The target is RecX from Bacillota, a regulator of the recombination protein RecA; the sequence may cover just one domain. The site is a mostly helical surface where leucines and aromatic rings lie among charged side chains and short loops.

Target sequence: MKKNRLASSPMDAALDYLSDRARTVREVEEKLDSLNYGEYEVNQVISRLIELKYLDDEKYAADFITTRLATKPISRKKLWTQLYAHKLSKDVINAALEAVTPETEQENALTVAKKFNAQFASLEEHERKQRVTRRLMGRGFGYDAAKCALETIYNNADDVDFSYADDDDGE

Starting nanobody: QVQLQESGGGLVQAGGSLRLSCAVSGILSSIDFVYWYRQAPGKQRELVAIIANNGEPLYADSAKGRFTISRDNTKNTVYLQMDNLKPEDTAVYYCNANRKLSAYWGQGTQVTVSS

The predicted pose of the binder on its target:
Amino acid sequence: MKKNRLASSPMDAALDYLSDRARTVREVEEKLDSLNYGEYEVNQVISRLIELKYLDDEKYAADFITTRLATKPISRKKLWTQLYAHKLSKDVINAALEAVTPETEQENALTVAKKFNAQFASLEEHERKQRVTRRLMGRGFGYDAAKCALETIYNNADDVDFSYADDDDGE
Amino acid sequence: QVQLQESGGGLVQAGGSLRLSCAVSGILSSIDFVYWYRQAPGKQRELVAIIANNGEPLYADSAKGRFTISRDNTKNTVYLQMDNLKPEDTAVYYCNANRKLSAYWGQGTQVTVSS
Repeated sequence: MKKNRLASSPMDAALDYLSDRARTVREVEEKLDSLNYGEYEVNQVISRLIELKYLDDEKYAADFITTRLATKPISRKKLWTQLYAHKLSKDVINAALEAVTPETEQENALTVAKKFNAQFASLEEHERKQRVTRRLMGRGFGYDAAKCALETIYNNADDVDFSYADDDDGE
Repeated sequence: QVQLQESGGGLVQAGGSLRLSCAVSGILSSIDFVYWYRQAPGKQRELVAIIANNGEPLYADSAKGRFTISRDNTKNTVYLQMDNLKPEDTAVYYCNANRKLSAYWGQGTQVTVSS
């Protein structure tokens, strides 16, 4: 029964929810469930929205990655975590992240490392290198990318501990 | 950035027609969805119509049969043709556009339907 007048149907509610940003299939399902629409009605709305291309999880993941990388040097691991928080399937996420090449990861790690190196300029070089390493690992950069970044800045990454990471500051 | 500017509102007698325009700064063909919403004084904002990038429209029940949404990508403009207007259609009309993950809102245009 579709009688809620603020949203006179579950389709109207879904379209309103989509009006402020793109959403994943699961996000819309959860929104409609939270409004107490029945499972059958929700499934019908979702199927229709997918058919009409208002919902497209593969496109969502691709746009998400493109948008985040355009604004910040974010790690592949952080992208995975953020995409998962939007209730995408692991298969969709893993496929989309193939666009984040090891070269991109290395470039972003270096950018972040240079920023932290400058931020810690008052520290003695040995301590600064350790601090930068912990920040790179806390941002989720892979070992290979972090090591390449440290070798570029300091010429030597053999004397740091990659197993320890600082807490993520949210970017 | 996408910026939206509505126009075409005004005062009209019941039974009359108005055509609203939503001018989009940038390339409209890169916009996934454009929405028309309206808000009457003291009421919550309500959906009127949606048009997808491919031109496919969807209408709220209150708009079906009376309103037509369309887009002209060469003019970067989305239109809402409103026919057989009723006093209950009186509201500020807003366009809203989604591009990728972001949403953008216009400032609104007043439509007043006198009885």

Residues are numbered sequentially along each chain, not by an antibody scheme. Nothing here is measured in a lab: structures and outcomes alike are computed predictions. Each mutant is made from the working design, the best so far, and compared with it. Every mutation is in the binder.

Does phenylalanine in place of Leu101, in CDR3, reduce predicted binding?

Result: No, it greatly increases it. Leucine rests on the target's Tyr60 and Phe64; phenylalanine also reaches Ala22, Asp63 and Thr67. The binder's Lys100 gains a backbone hydrogen bond to the target's Ala22 as well. The broader ring probably fills this partly aromatic patch better. This mutant becomes the working design.

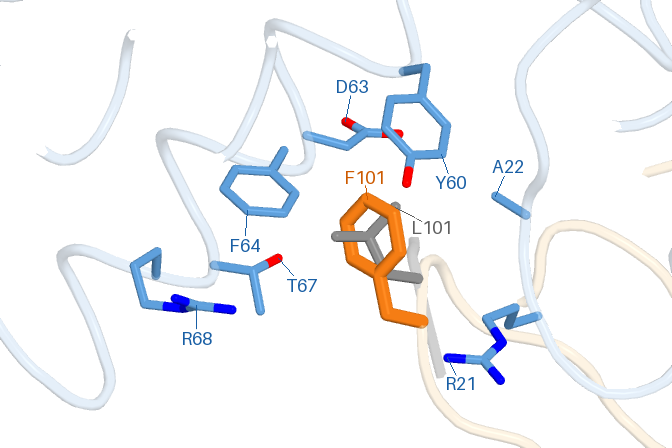
Phenylalanine in place of Leu101, old side chain gray and new orange, with target residues including Tyr60 and Phe64 in blue. Here and below, any dashes link polar atoms that lie close in one sampled model; the text counts only contacts that most of the models share.

Tell me whether the mutant with glycine in place of Ser102, in CDR3, gains or loses affinity.

Result: It loses a great deal of predicted affinity. Serine only grazes the target's Asp20, and the mutant has no reliable pose to inspect. Glycine may make the loop too flexible.

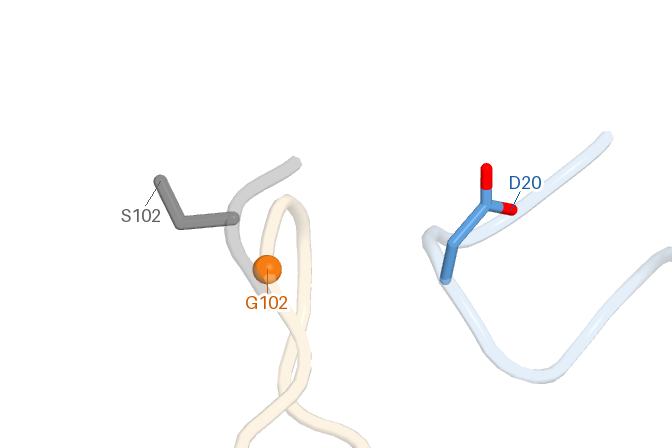
Glycine in place of Ser102, with the target's Asp20.

Would you keep or drop phenylalanine in place of Tyr35, in CDR1?

Result: Keep it; predicted binding improves. Tyrosine hydrogen-bonds to the target backbone at Leu15 and Leu18 and touches Ser19. Phenylalanine gives up those bonds and lies against Leu18 and Ser19, while the binder's Asn54 gains a bond to the target's Leu52 backbone. Perhaps a plain ring settles more easily here than a hydroxyl that must shed water. The working design now carries Phe35 and Phe101.

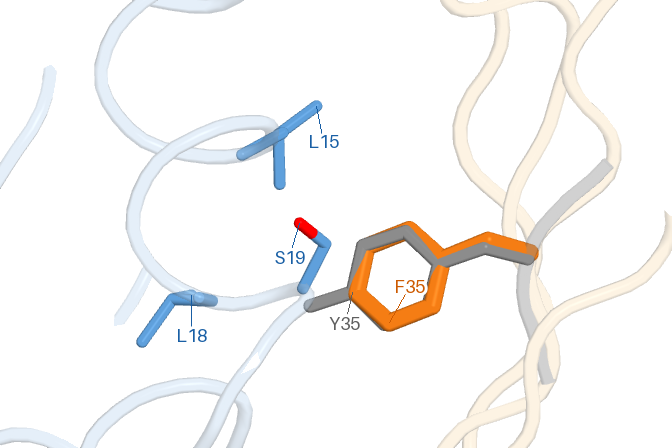
Phenylalanine in place of Tyr35, with the target's Leu15, Leu18 and Ser19.

Suppose you could order the mutant with alanine in place of Phe33, in CDR1. Should it bind better or worse?

Result: Worse; predicted binding drops. The ring leans on the target's Tyr54, which alanine hardly reaches, and the binder's Phe35 also loses touch with the target's Leu18. Lost nonpolar packing is the likely cost.

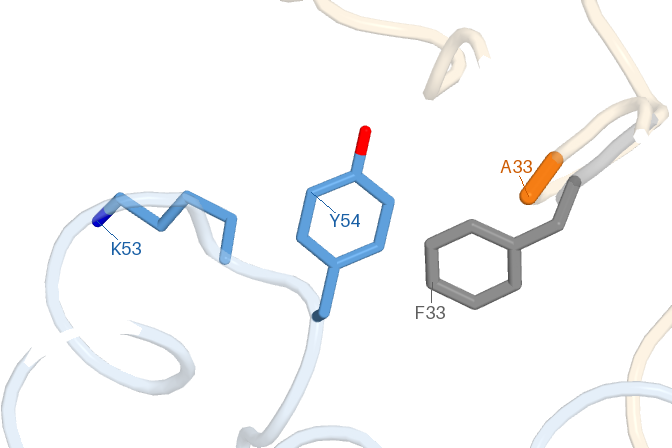
Alanine in place of Phe33, with the target's Lys53 and Tyr54.

Does lysine in place of Asn98, in CDR3, do anything to binding?

Result: Yes, it sharply weakens predicted binding. Asparagine hydrogen-bonds to the target's Leu18 backbone and touches Arg21. Lysine keeps both interactions, adding a bond to Arg21's backbone and contact with Ala22. However, the binder's Tyr37 and Asn54 lose their bonds to the target's Asp16 and Leu52. A longer, positive side chain beside an arginine may unsettle the wider fit.

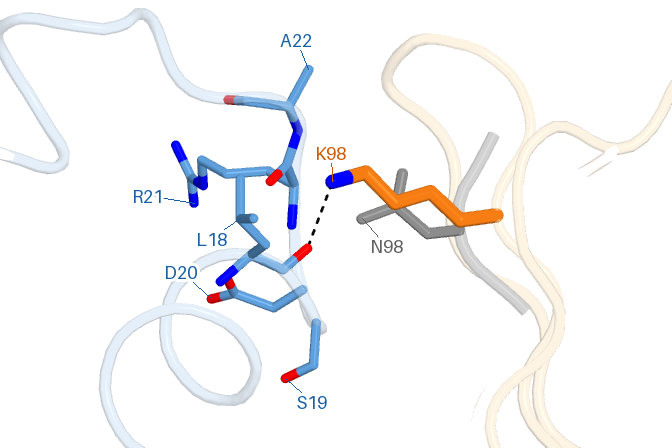
Lysine in place of Asn98, with the target's Leu18, Arg21 and Ala22.

Does arginine in place of Lys100, in CDR3, reduce binding?

Result: No, predicted binding holds about level. Both residues lie against the target's Asp63 and make a backbone hydrogen bond with Ala22. Arginine adds a salt bridge to Asp63 without evident benefit, perhaps because lysine already supplies the charge. Lys100 stays.

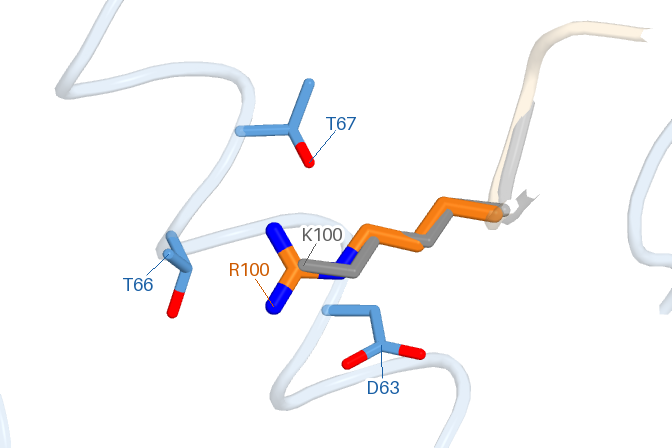
Arginine in place of Lys100, with the target's Asp63, Thr66 and Thr67.

Tell me whether valine in place of Lys100 gains or loses affinity.

Result: Predicted affinity falls steeply. Valine touches the target's Tyr60, Asp63 and Phe64, but the backbone bond to Ala22 passes to the binder's Arg99. The binder's Phe101 trades the target's Ala22 for Arg68, and Tyr37 loses its bond to the target's Asp16. This short, branched, uncharged residue seems to shift the loop.

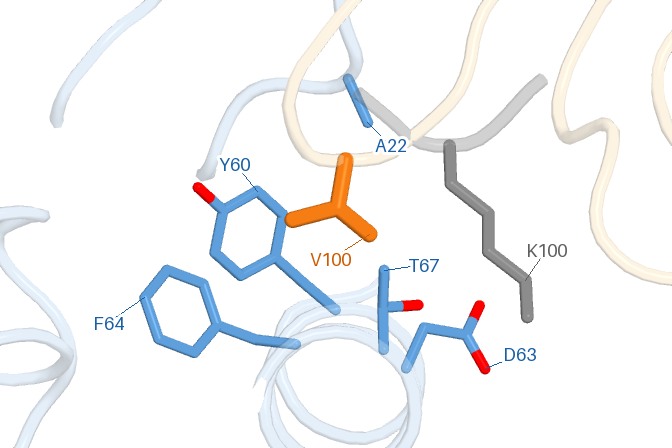
Valine in place of Lys100, with the target's Ala22, Tyr60, Asp63 and Phe64.

Would you keep or drop tyrosine in place of Phe33?

Result: Drop it; predicted binding suffers. The ring still meets the target's Tyr54, and tyrosine adds a hydrogen bond to that residue's backbone. The contacts don't explain the loss, though burying a hydroxyl may cost more than the bond repays.

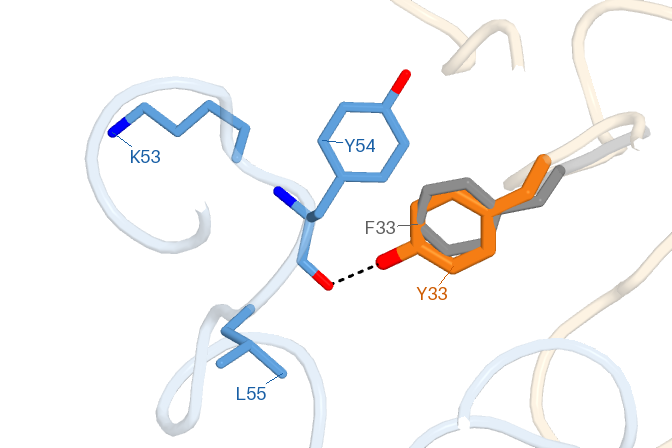
Tyrosine in place of Phe33, with the target's Lys53, Tyr54 and Leu55.

Consider glycine in place of Ser102 again, now with Phe35 present. Better or worse?

Result: Much worse; predicted binding drops. This time there is a pose, in which glycine, like serine, just brushes the target's Asp20. With so little direct contact at stake, serine's role may be to steady the loop beside the binder's Phe101.

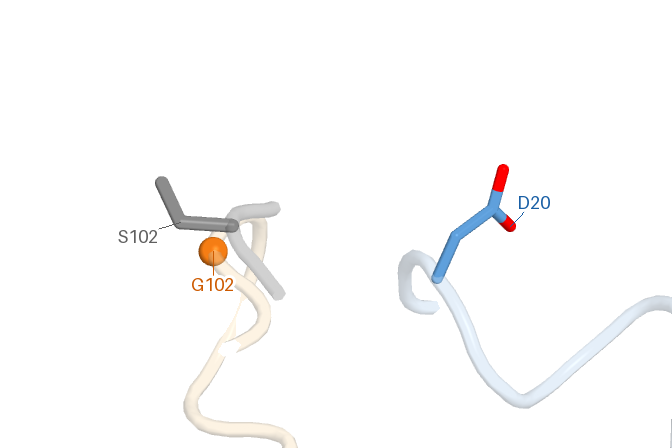
Glycine in place of Ser102, with the target's Asp20.

Does phenylalanine in place of Pro57, in CDR2, do anything to binding?

Result: Yes, it weakens binding in the prediction. Either residue only skims the target's Tyr54, so the contacts offer no clear reason. Proline's rigid backbone may help hold CDR2 in shape.

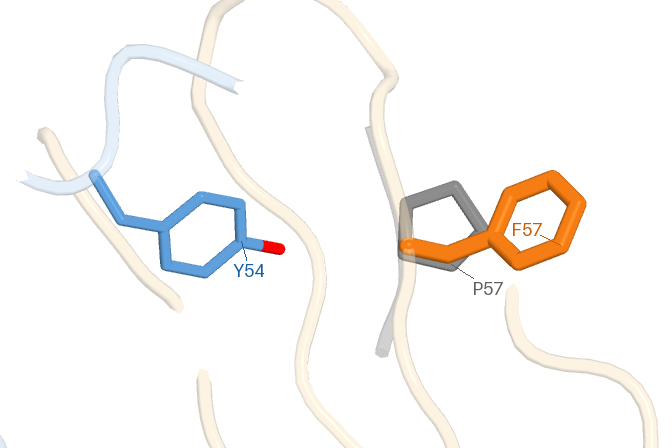
Phenylalanine in place of Pro57, with the target's Tyr54.

Does tryptophan in place of Phe101 reduce binding?

Result: No, predicted binding is about the same. Tryptophan keeps the target's Tyr60, Asp63, Phe64 and Thr67, exchanges Ala22 for Arg21, and hydrogen-bonds to Tyr60. The patch apparently accepts a larger ring without rewarding it, so Phe101 stays.

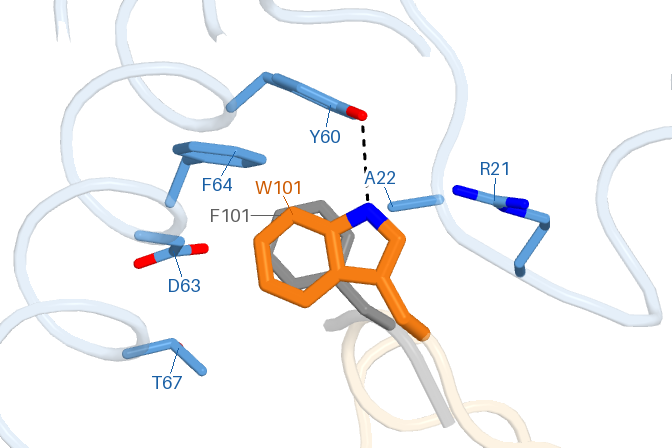
Tryptophan in place of Phe101, with the target's Arg21, Tyr60 and Phe64.

Tell me whether glutamine in place of Phe101 gains or loses affinity.

Result: It loses heavily in predicted affinity. Phenylalanine is nestled against the target's Tyr60, Phe64 and their neighbours, whereas the glutamine mutant yields no trustworthy pose. A flexible polar amide is presumably a poor substitute for a broad nonpolar face.

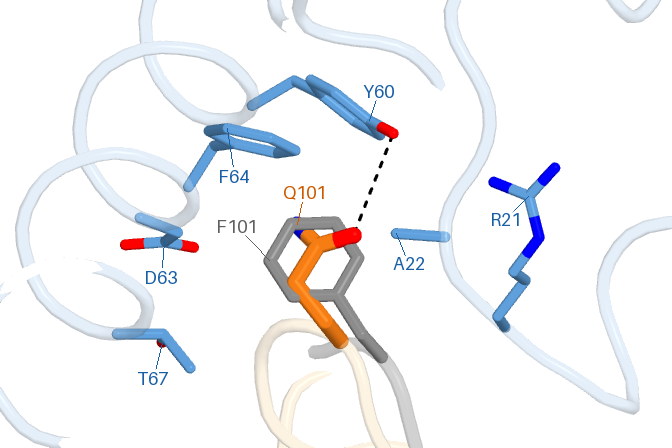
Glutamine in place of Phe101, with the target's Tyr60, Phe64 and Thr67.

Would you keep or drop alanine in place of Asn54, in CDR2?

Result: Drop it; binding is predicted to suffer. Asparagine hydrogen-bonds to the target's Leu52 backbone, while alanine makes no lasting contact. That bond probably helps secure this edge of the interface.

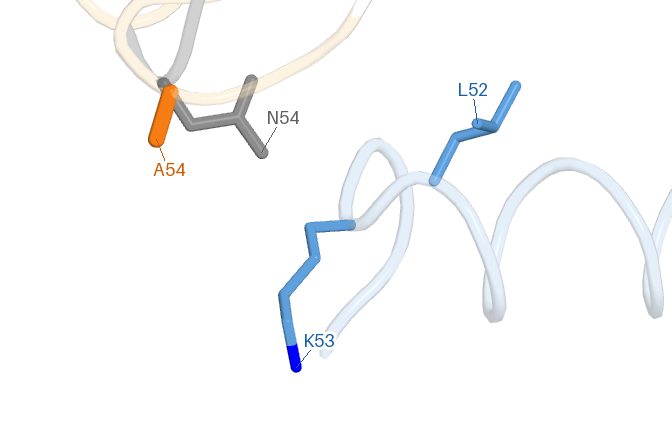
Alanine in place of Asn54, with the target's Leu52 and Lys53.

Suppose you could order the mutant with tyrosine in place of Lys100. Should it bind better or worse?

Result: Worse; predicted binding falls. Tyrosine retains both the backbone bond with the target's Ala22 and the contact with Asp63. What it lacks is positive charge near that aspartate, which plausibly explains why arginine is tolerated here while tyrosine and valine are not.

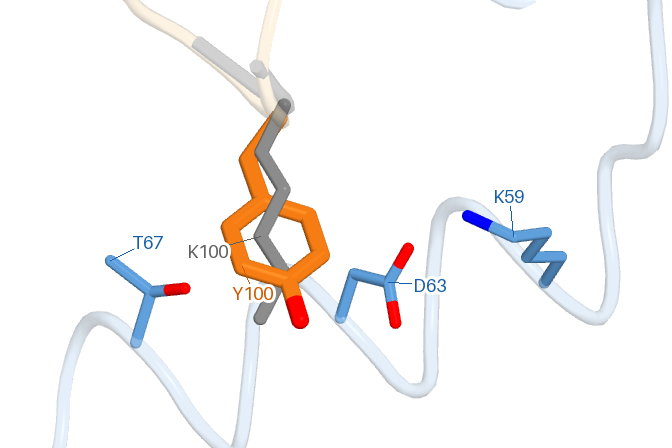
Tyrosine in place of Lys100, with the target's Lys59, Asp63 and Thr67.

Does threonine in place of Leu58, in CDR2, do anything to binding?

Result: Not really; it is predicted to be neutral. Leucine touches the target's Leu15, Leu52 and Tyr54. Threonine retains only Tyr54 but hydrogen-bonds to it, which may offset the lost packing. Leu58 stays.

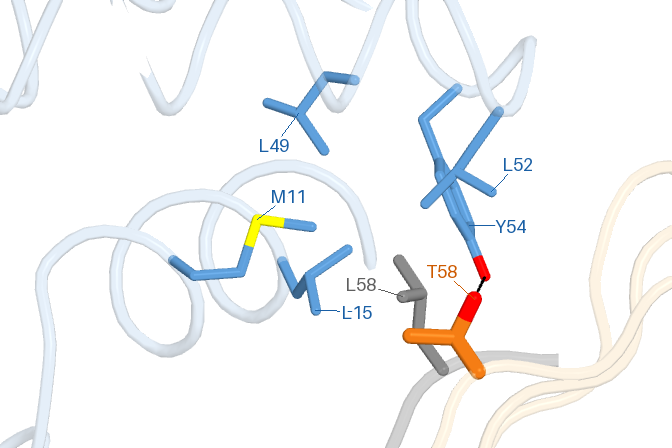
Threonine in place of Leu58, with the target's Leu15, Leu52 and Tyr54.

The best design overall carries phenylalanine in place of both Leu101 and Tyr35. It is predicted to bind far better than the starting nanobody, though its modelled interface is only moderately certain.

Final sequence: QVQLQESGGGLVQAGGSLRLSCAVSGILSSIDFVFWYRQAPGKQRELVAIIANNGEPLYADSAKGRFTISRDNTKNTVYLQMDNLKPEDTAVYYCNANRKFSAYWGQGTQVTVSS

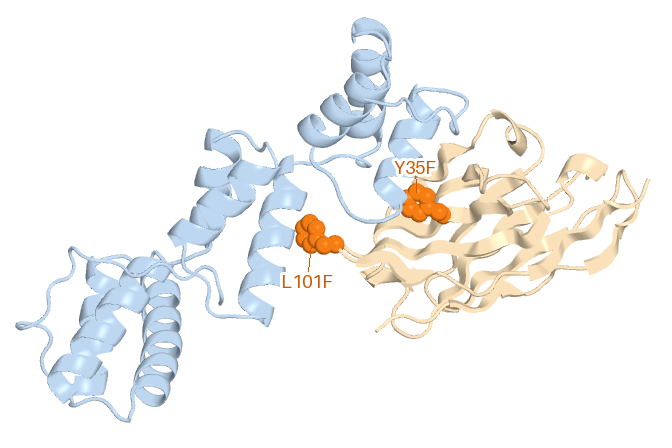
The final complex, target pale blue and binder pale orange, with the changed side chains, Phe35 and Phe101, as orange spheres.

So what does this target want? The predictions favor an aromatic ring at binder position 101, phenylalanine or tryptophan, against the target's Tyr60 and Phe64. They favor phenylalanine over tyrosine at 35, beside the target's Leu18 and Ser19, and at 33, against its Tyr54. Position 100 does best with a long, positive side chain near the target's Asp63, and asparagines at 54 and 98 suit the target's backbone at Leu52 and Leu18. Position 58 accepts leucine or threonine.

The same predictions argue against glutamine at 101, glycine at 102, lysine at 98, valine or tyrosine at 100, alanine at 33 or 54, and phenylalanine in place of Pro57. They also caution against judging a mutation by its new bonds alone, since an added hydrogen bond or salt bridge often brings no predicted gain.